# Substitutions in a nanobody against ClpS

The target is the bacterial ATP-dependent Clp protease adapter protein ClpS.

Target sequence: MATEPGQHRGTAILEREEARDAKPPRWKVVLLNDDYTTMEFVIHVLKSYFHKSHAEATELMLTVHEQGSAVAGVYSRDIAETKVAQVQAAATAEGHPLRCRAEPE

Starting nanobody, numbered sequentially along the chain: QVQLVESGGGLVQAGDSLRLSCAASGRINSITEYGWFRQAPGKERERVASIDLIEGTTDYADSVKGRFTISRDNAKRTLYLQMNTLKPEDTAVYYCAARDLSDRWYWGQGTQVTVSS

Predicted structure:
């Protein structure tokens, strides 16, 4: 039943009551601007790993350029961490310094 | 802010192929378009080929369609112009060019291509 903010099942009598009302936080995946990563690579990343349409990806890319960063998506923690790893691997493979991180919403 | 350096020009015979390269450096994150232009002696500079980086489209002058191909190597930040079936009228100084979000153009120094009969 329930407990702490730990969202894992389990356990003891102590967890019966309101402990299971806690909601797990969602995580933002944020792309950061830099002087070298090309606009087309940012668009490619948003389409390939965040499943944005071309128009959405272009708008988010311009936000990264204008504001210094943009939220590419909001996911469970595990999915957000997977997205970060995918973007980092793609950037490294193509020689771009693009940075990406996951943050609690 | 953006520097462009062309290479690969030279003297070739009609029918030959040649590949031009352009290395881009500096604050290239704001570039929206790359292109190749050329200028023959006594003539106005003309667009040869271009790539729009946002829409991913390419465009070619009618005089080079089917013979020239523009391409990029994103990892090296290099723009290419593959020129096949060269003709004497392709003789010109070829310039690499880039346009940024503010519609400012940056130009390389140019590389000479001479095609003999």

All structures and changes in binding described here come from prediction, not from measurement.

Round 1. With leucine in place of Gly26 and isoleucine in place of Ser30, both in CDR1, the nanobody scores below the starting design, which remains the incumbent, the best design so far. Gly26 only grazes the target's Asp35 and Tyr36, and Ser30 its Met39 and His65. The variant has no reliable modelled pose, so its contacts cannot show which substitution is responsible.

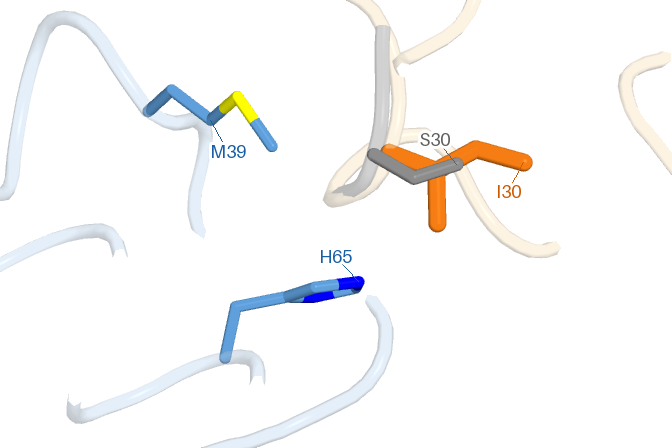
Isoleucine in place of Ser30 beside the target's Met39 and His65, with the old side chain gray, the new one orange and target residues blue. Throughout, dashed lines are the polar contacts of just the one model drawn; the discussion ignores those that don't recur across predictions.

Round 2. Leucine in place of Ile54, in CDR2, is predicted to destabilize the complex. The isoleucine packs against the target's Met61, and its backbone hydrogen-bonds to the target's His54. Leucine is equally large but branches farther from the backbone, so shape may matter here, although the variant cannot be placed with confidence.

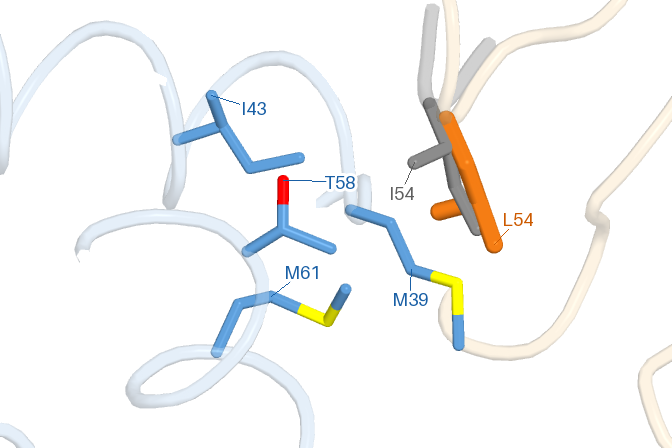
Leucine in place of Ile54, with the target's Met39, Ile43, Thr58 and Met61.

Round 3. Leucine in place of Ile28 and threonine in place of Ile31, both in CDR1, together score above the incumbent and are carried forward. Leu28 keeps the backbone hydrogen bond to the target's Asp35 but gives up packing on Tyr36, while residue 31 still only brushes the target's Met39. The gains lie elsewhere: the binder's Ile54 packs on Met39 and Ile43, and its framework Arg77 bonds to the backbone of the target's Glu94. The pair may shift how the nanobody sits, but neither can be credited alone.

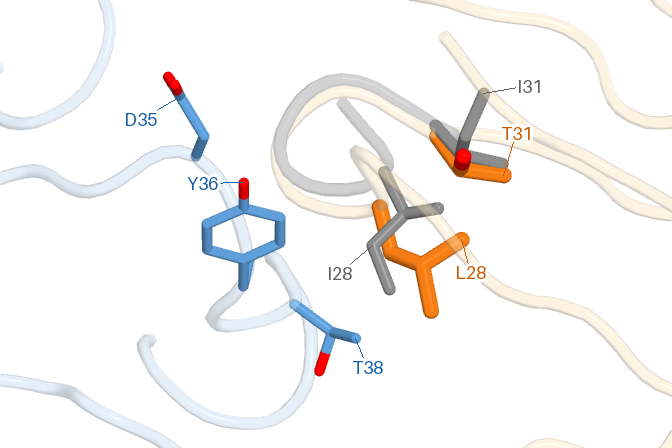
Leucine in place of Ile28 and threonine in place of Ile31, with the target's Asp35, Tyr36 and Thr38.

Round 4. Serine in place of Glu55, in CDR2, scores below the incumbent. Both side chains make only marginal contact with the target's His54, so the contacts leave the loss unexplained.

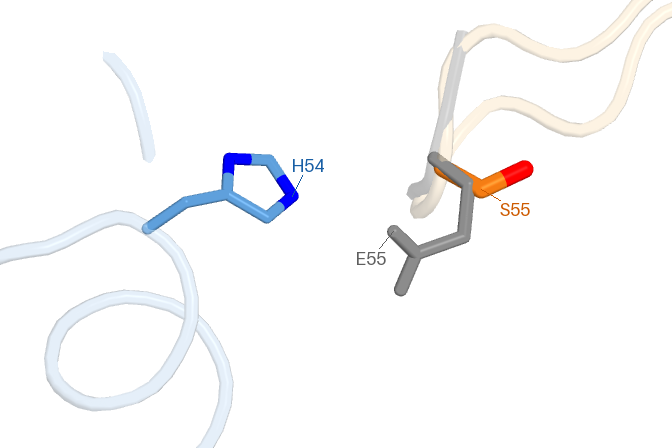
Serine in place of Glu55, near the target's His54.

Round 5. Histidine in place of Glu55 also scores below the incumbent. Contact with the target's His54 is again marginal. Serine and histidine both remove a negative charge, which suggests that the carboxylate is useful even without a close contact.

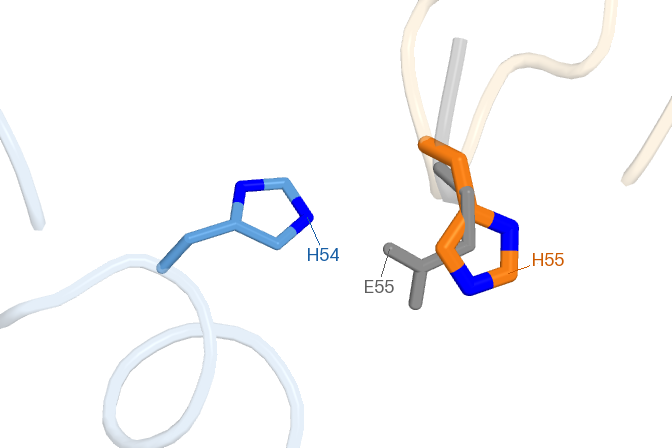
Histidine in place of Glu55, near the target's His54.

Round 6. Histidine in place of Asn29, in CDR1, is predicted to destabilize the complex greatly. The asparagine lies against the target's Asp34 and Asp35, bonding to the backbone of Asp34 and pairing backbone to backbone with Asp35. Histidine still bonds to the Asp35 backbone and packs on Asp35, Tyr36 and His65, and the binder's Arg27 gains contact with Tyr36. However, the backbone pairing is lost at both binder residues 28 and 29, perhaps because the ring pushes the loops apart.

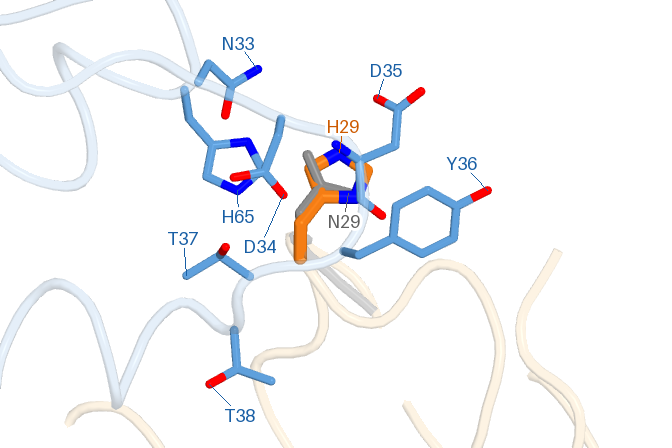
Histidine in place of Asn29, with the target's Asn33 through Thr38 and His65.

Round 7. With aspartate in place of Arg27, in CDR1, the design scores far below the incumbent. Arginine packs against the target's Asp35 and forms a salt bridge with it, whereas aspartate brings a like charge close. The likely repulsion seems to have distant effects, since the binder's Arg77 also loses its hydrogen bonds to the target's Glu94 and His96.

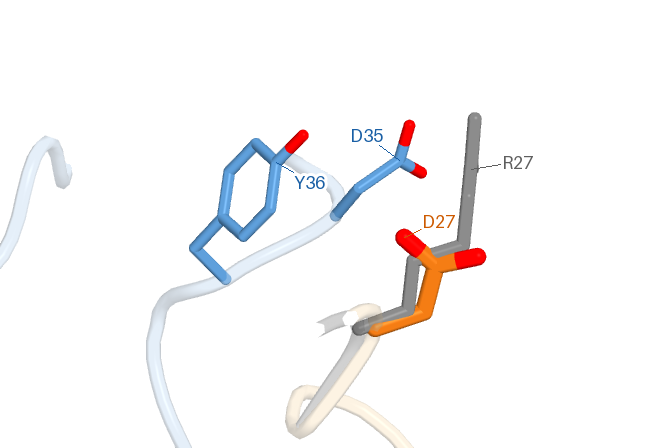
Aspartate in place of Arg27, with the target's Asp35 and Tyr36.

Round 8. Glutamate in place of Ile54, combined with proline in place of Glu55, is predicted to destabilize the complex severely. The model finds no dependable pose. Glutamate puts a charge where isoleucine packs on the target's nonpolar Met39 and Ile43, and proline constrains the CDR2 backbone next to its bond with the target's His54. Either could be costly.

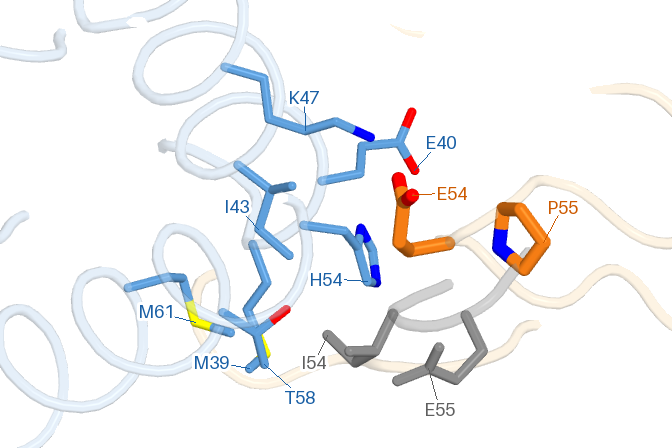
Glutamate in place of Ile54 and proline in place of Glu55, with target residues including Met39, Ile43, His54 and Met61.

Round 9. Tyrosine in place of Asn29 scores far below the incumbent. Its pose is too uncertain to read, but the result fits the idea that a ring is hard to accommodate where CDR1 meets the target's Asp34 and Asp35.

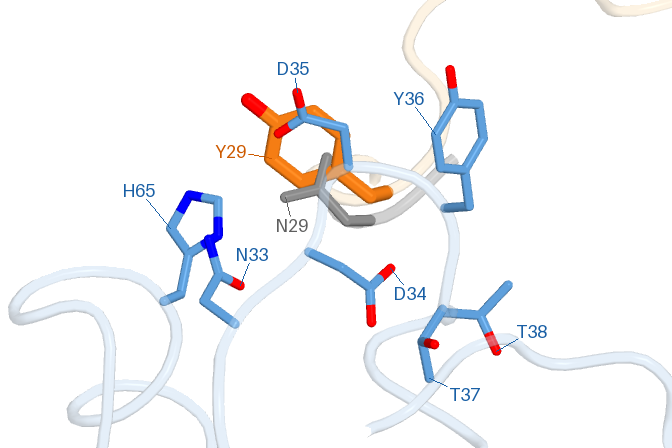
Tyrosine in place of Asn29, with the target's Asn33 through Thr38 and His65.

Round 10. A design with leucine in place of Arg27 and phenylalanine in place of Leu101, in CDR3, scores far below the incumbent. Leu27 packs on the target's Asp35 and Tyr36 but cannot form the salt bridge. Phe101 keeps the leucine's contacts with the target's Met39 and His65 and adds Leu62. Given round 7, the missing charge is a plausible cause, though the phenylalanine is not tested separately.

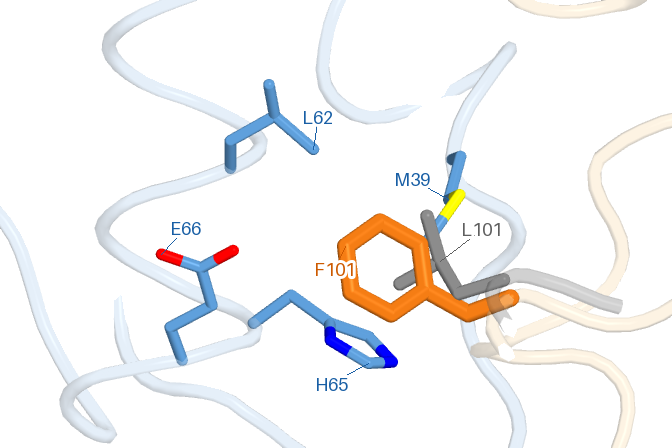
Phenylalanine in place of Leu101, with the target's Met39, Leu62, His65 and Glu66.

Round 11. Isoleucine in place of Leu28 and aspartate in place of Ser30 are together predicted to destabilize the complex. Ile28 keeps the backbone bond to the target's Asp35 and regains Tyr36, and Asp30 packs on the target's His65. Meanwhile the binder's Arg77 loses its hydrogen bonds to the target's Glu94, Gly95 and His96, which may outweigh the added packing.

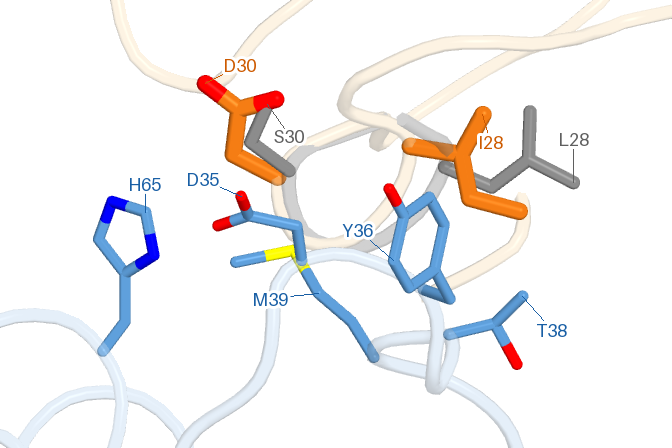
Isoleucine in place of Leu28 and aspartate in place of Ser30, with the target's Asp35, Tyr36, Thr38, Met39 and His65.

Round 12. Proline in place of Asn29 is predicted to destabilize the complex greatly. No trustworthy pose emerges. Proline restricts the backbone and lacks an amide hydrogen, and either property could upset the pairing with the target's Asp35.

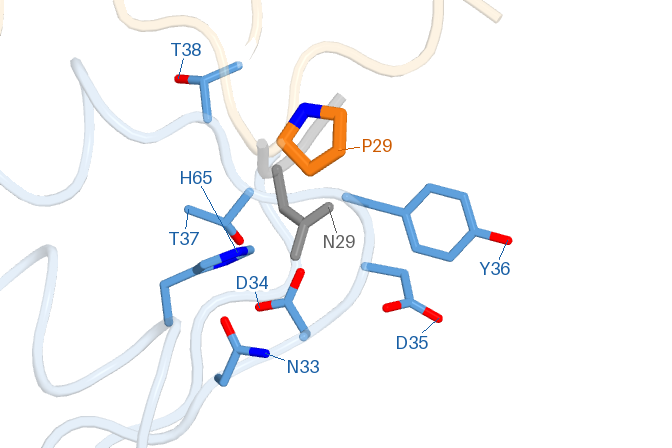
Proline in place of Asn29, with the target's Asn33 through Thr38 and His65.

Round 13. Valine in place of Leu53, in CDR2, is predicted to stabilize the complex, and this design becomes the incumbent. Both residues pack on the target's Glu40, so the differences lie with other binder residues. Thr32 now packs on the target's Met39, Ile54 trades Met39 for Met61, and Glu55 hydrogen-bonds to the target's His54. The shorter side chain probably lets the loops settle more snugly against the target's helices.

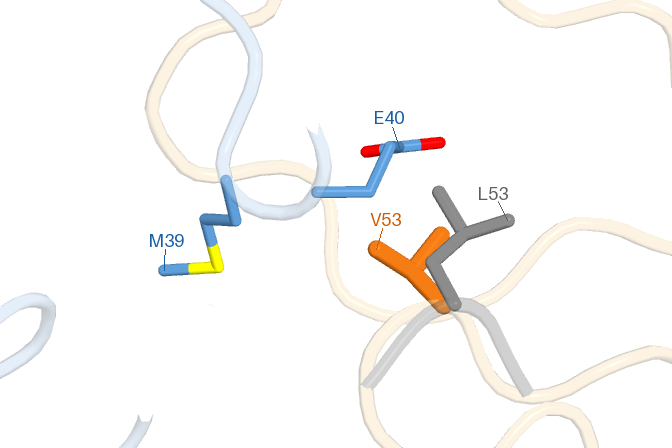
Valine in place of Leu53, with the target's Met39 and Glu40.

Round 14. With phenylalanine in place of Asn29, the design scores far below the new incumbent. By now the asparagine also touches the target's Tyr36 and bonds through its backbone to His65. Phenylalanine keeps that bond and packs on Asp35 and His65, but loses the bond to Asp34. As with histidine, residues 28 and 29 no longer pair with the Asp35 backbone, again suggesting crowding. The binder's Leu101 also loses contact with His65.

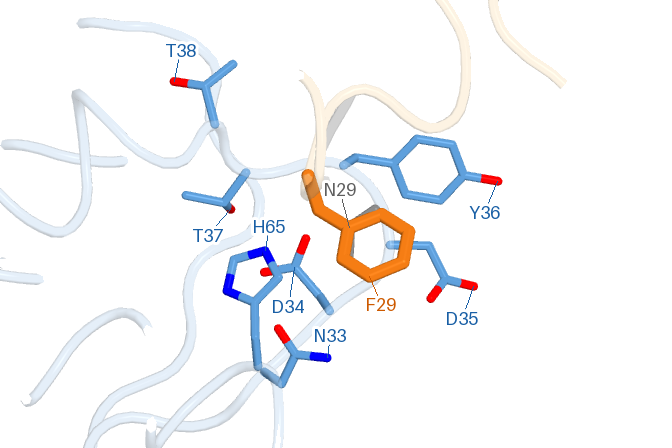
Phenylalanine in place of Asn29, with the target's Asn33 through Thr38 and His65.

Round 15. Leucine in place of Ser30 scores below the incumbent. It packs on the target's His65, which serine hardly reaches, but the binder's Ile54 loses its packing on the target's Thr58. Added bulk in CDR1 may disturb the fit of CDR2.

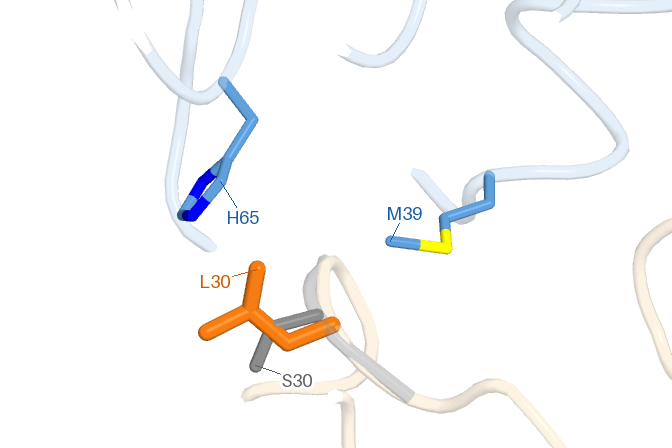
Leucine in place of Ser30, with the target's Met39 and His65.

Round 16. Isoleucine in place of Leu28, this time alone, is predicted to destabilize the complex sharply. Both residues bond to the backbone of the target's Asp35 and pack on Thr38, and isoleucine adds Tyr36, while the binder's Ile54 again loses Thr58. These modest changes hardly explain so large a drop, but the round does isolate a preference for leucine in this background.

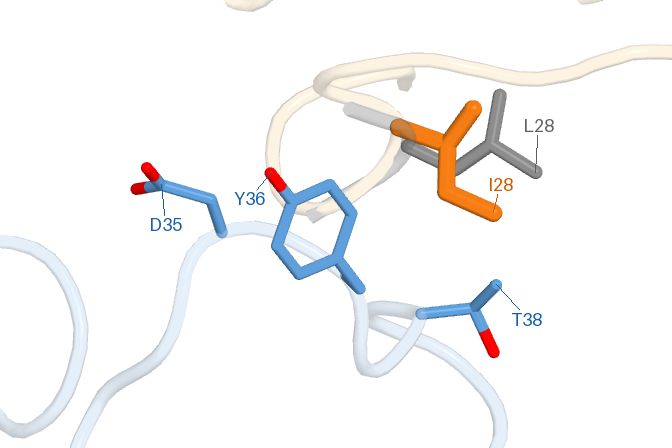
Isoleucine in place of Leu28, with the target's Asp35, Tyr36 and Thr38.

Round 17. Aspartate in place of Gly26 and tyrosine in place of Ile54 together score far below the incumbent. The binding pose is unresolved. Aspartate could be repelled by the target's nearby Asp35, and tyrosine may not fit where isoleucine lies against the target's Ile43, Thr58 and Met61, but the effects cannot be separated.

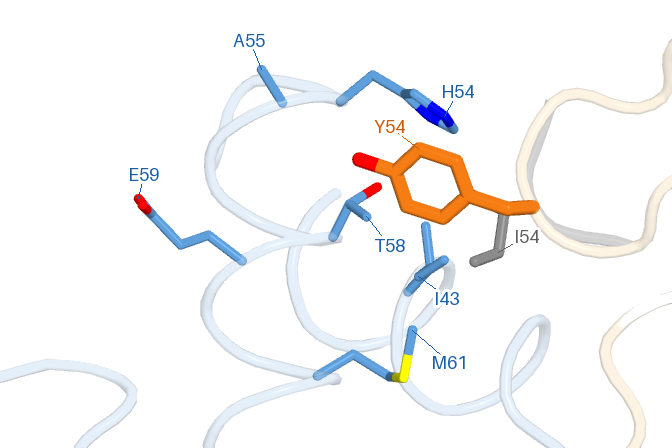
Tyrosine in place of Ile54, laid onto the earlier design's pose, with target residues including Ile43, His54, Thr58 and Met61.

Round 18. Glycine in place of Asn29 scores far above the incumbent and is carried forward. It gives up the asparagine's packing and its bond to the target's Asp34, yet keeps the backbone bonds to Asp35 and His65. The binder's Asn74 and Arg77 also lose hydrogen bonds, to the target's Thr38 and Gly95 respectively. A large gain despite these losses suggests that the main chain is what counts here. Glycine may relieve crowding or adopt a conformation that strains other residues, which would also fit the results for histidine, tyrosine, proline and phenylalanine.

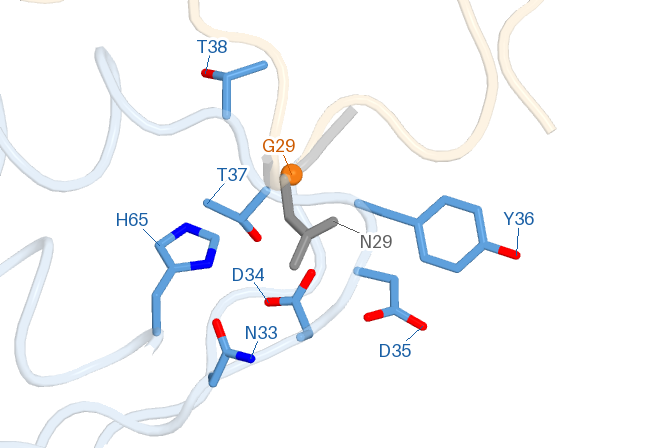
Glycine in place of Asn29, with the target's Asn33 through Thr38 and His65.

Round 19. Tyrosine in place of Ser30, together with serine in place of Ile54, is predicted to destabilize the complex greatly. Tyr30 hydrogen-bonds to the target's Asn33 and Asp35 and packs on Asp35 and His65, and the binder's Arg77 regains its bond to the target's Gly95. Ser54 keeps the backbone bond to the target's His54 but loses the packing on Ile43, Thr58 and Met61. That loss is a plausible cause, though the tyrosine may share responsibility.

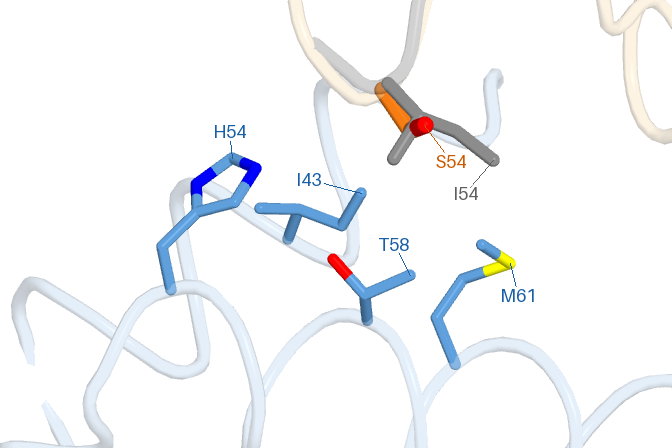
Serine in place of Ile54, with the target's Ile43, His54, Thr58 and Met61.

The best design overall is the one from round 18. It carries Leu28, Gly29, Thr31 and Val53, scores far above the start, and has a confidently predicted interface.

Final sequence: QVQLVESGGGLVQAGDSLRLSCAASGRLGSTTEYGWFRQAPGKERERVASIDVIEGTTDYADSVKGRFTISRDNAKRTLYLQMNTLKPEDTAVYYCAARDLSDRWYWGQGTQVTVSS

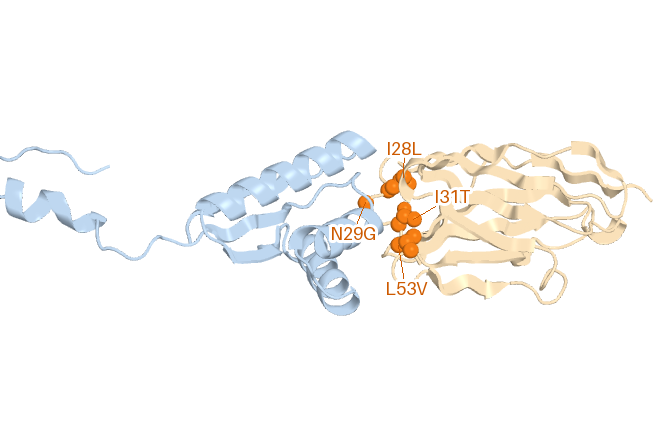
The final complex, with the target pale blue, the binder pale orange and side chains that differ from the start as orange spheres.

Against ClpS, the predictions favor a CDR1 that pairs backbone to backbone with the target's Asp35. On the binder, this calls for arginine at 27 to form the salt bridge, leucine at 28 against the target's Thr38, and glycine at 29, whose backbone also bonds to the target's His65. A small serine suits position 30.

In CDR2, they favor a compact valine at 53 against the target's Glu40, isoleucine at 54 against Ile43, Thr58 and Met61, and glutamate at 55 beside the target's His54. The binder's Thr32 and Leu101 pack on the target's Met39, with Leu101 also reaching His65. From the framework, Arg72 and Asn74 meet the target's Glu40, and Arg77 bonds to its Glu94 and His96. None of these supporting positions is varied alone, so their preferences are less certain.

The predictions disfavor a negative charge at binder position 27, rings or proline at 29, added bulk at 30, and the tested replacements for Glu55. Even exchanging leucine and isoleucine at 28 or 54 is predicted to be costly. Extra contacts are a poor guide on this surface, where the substitutions carried forward all keep or reduce side-chain size.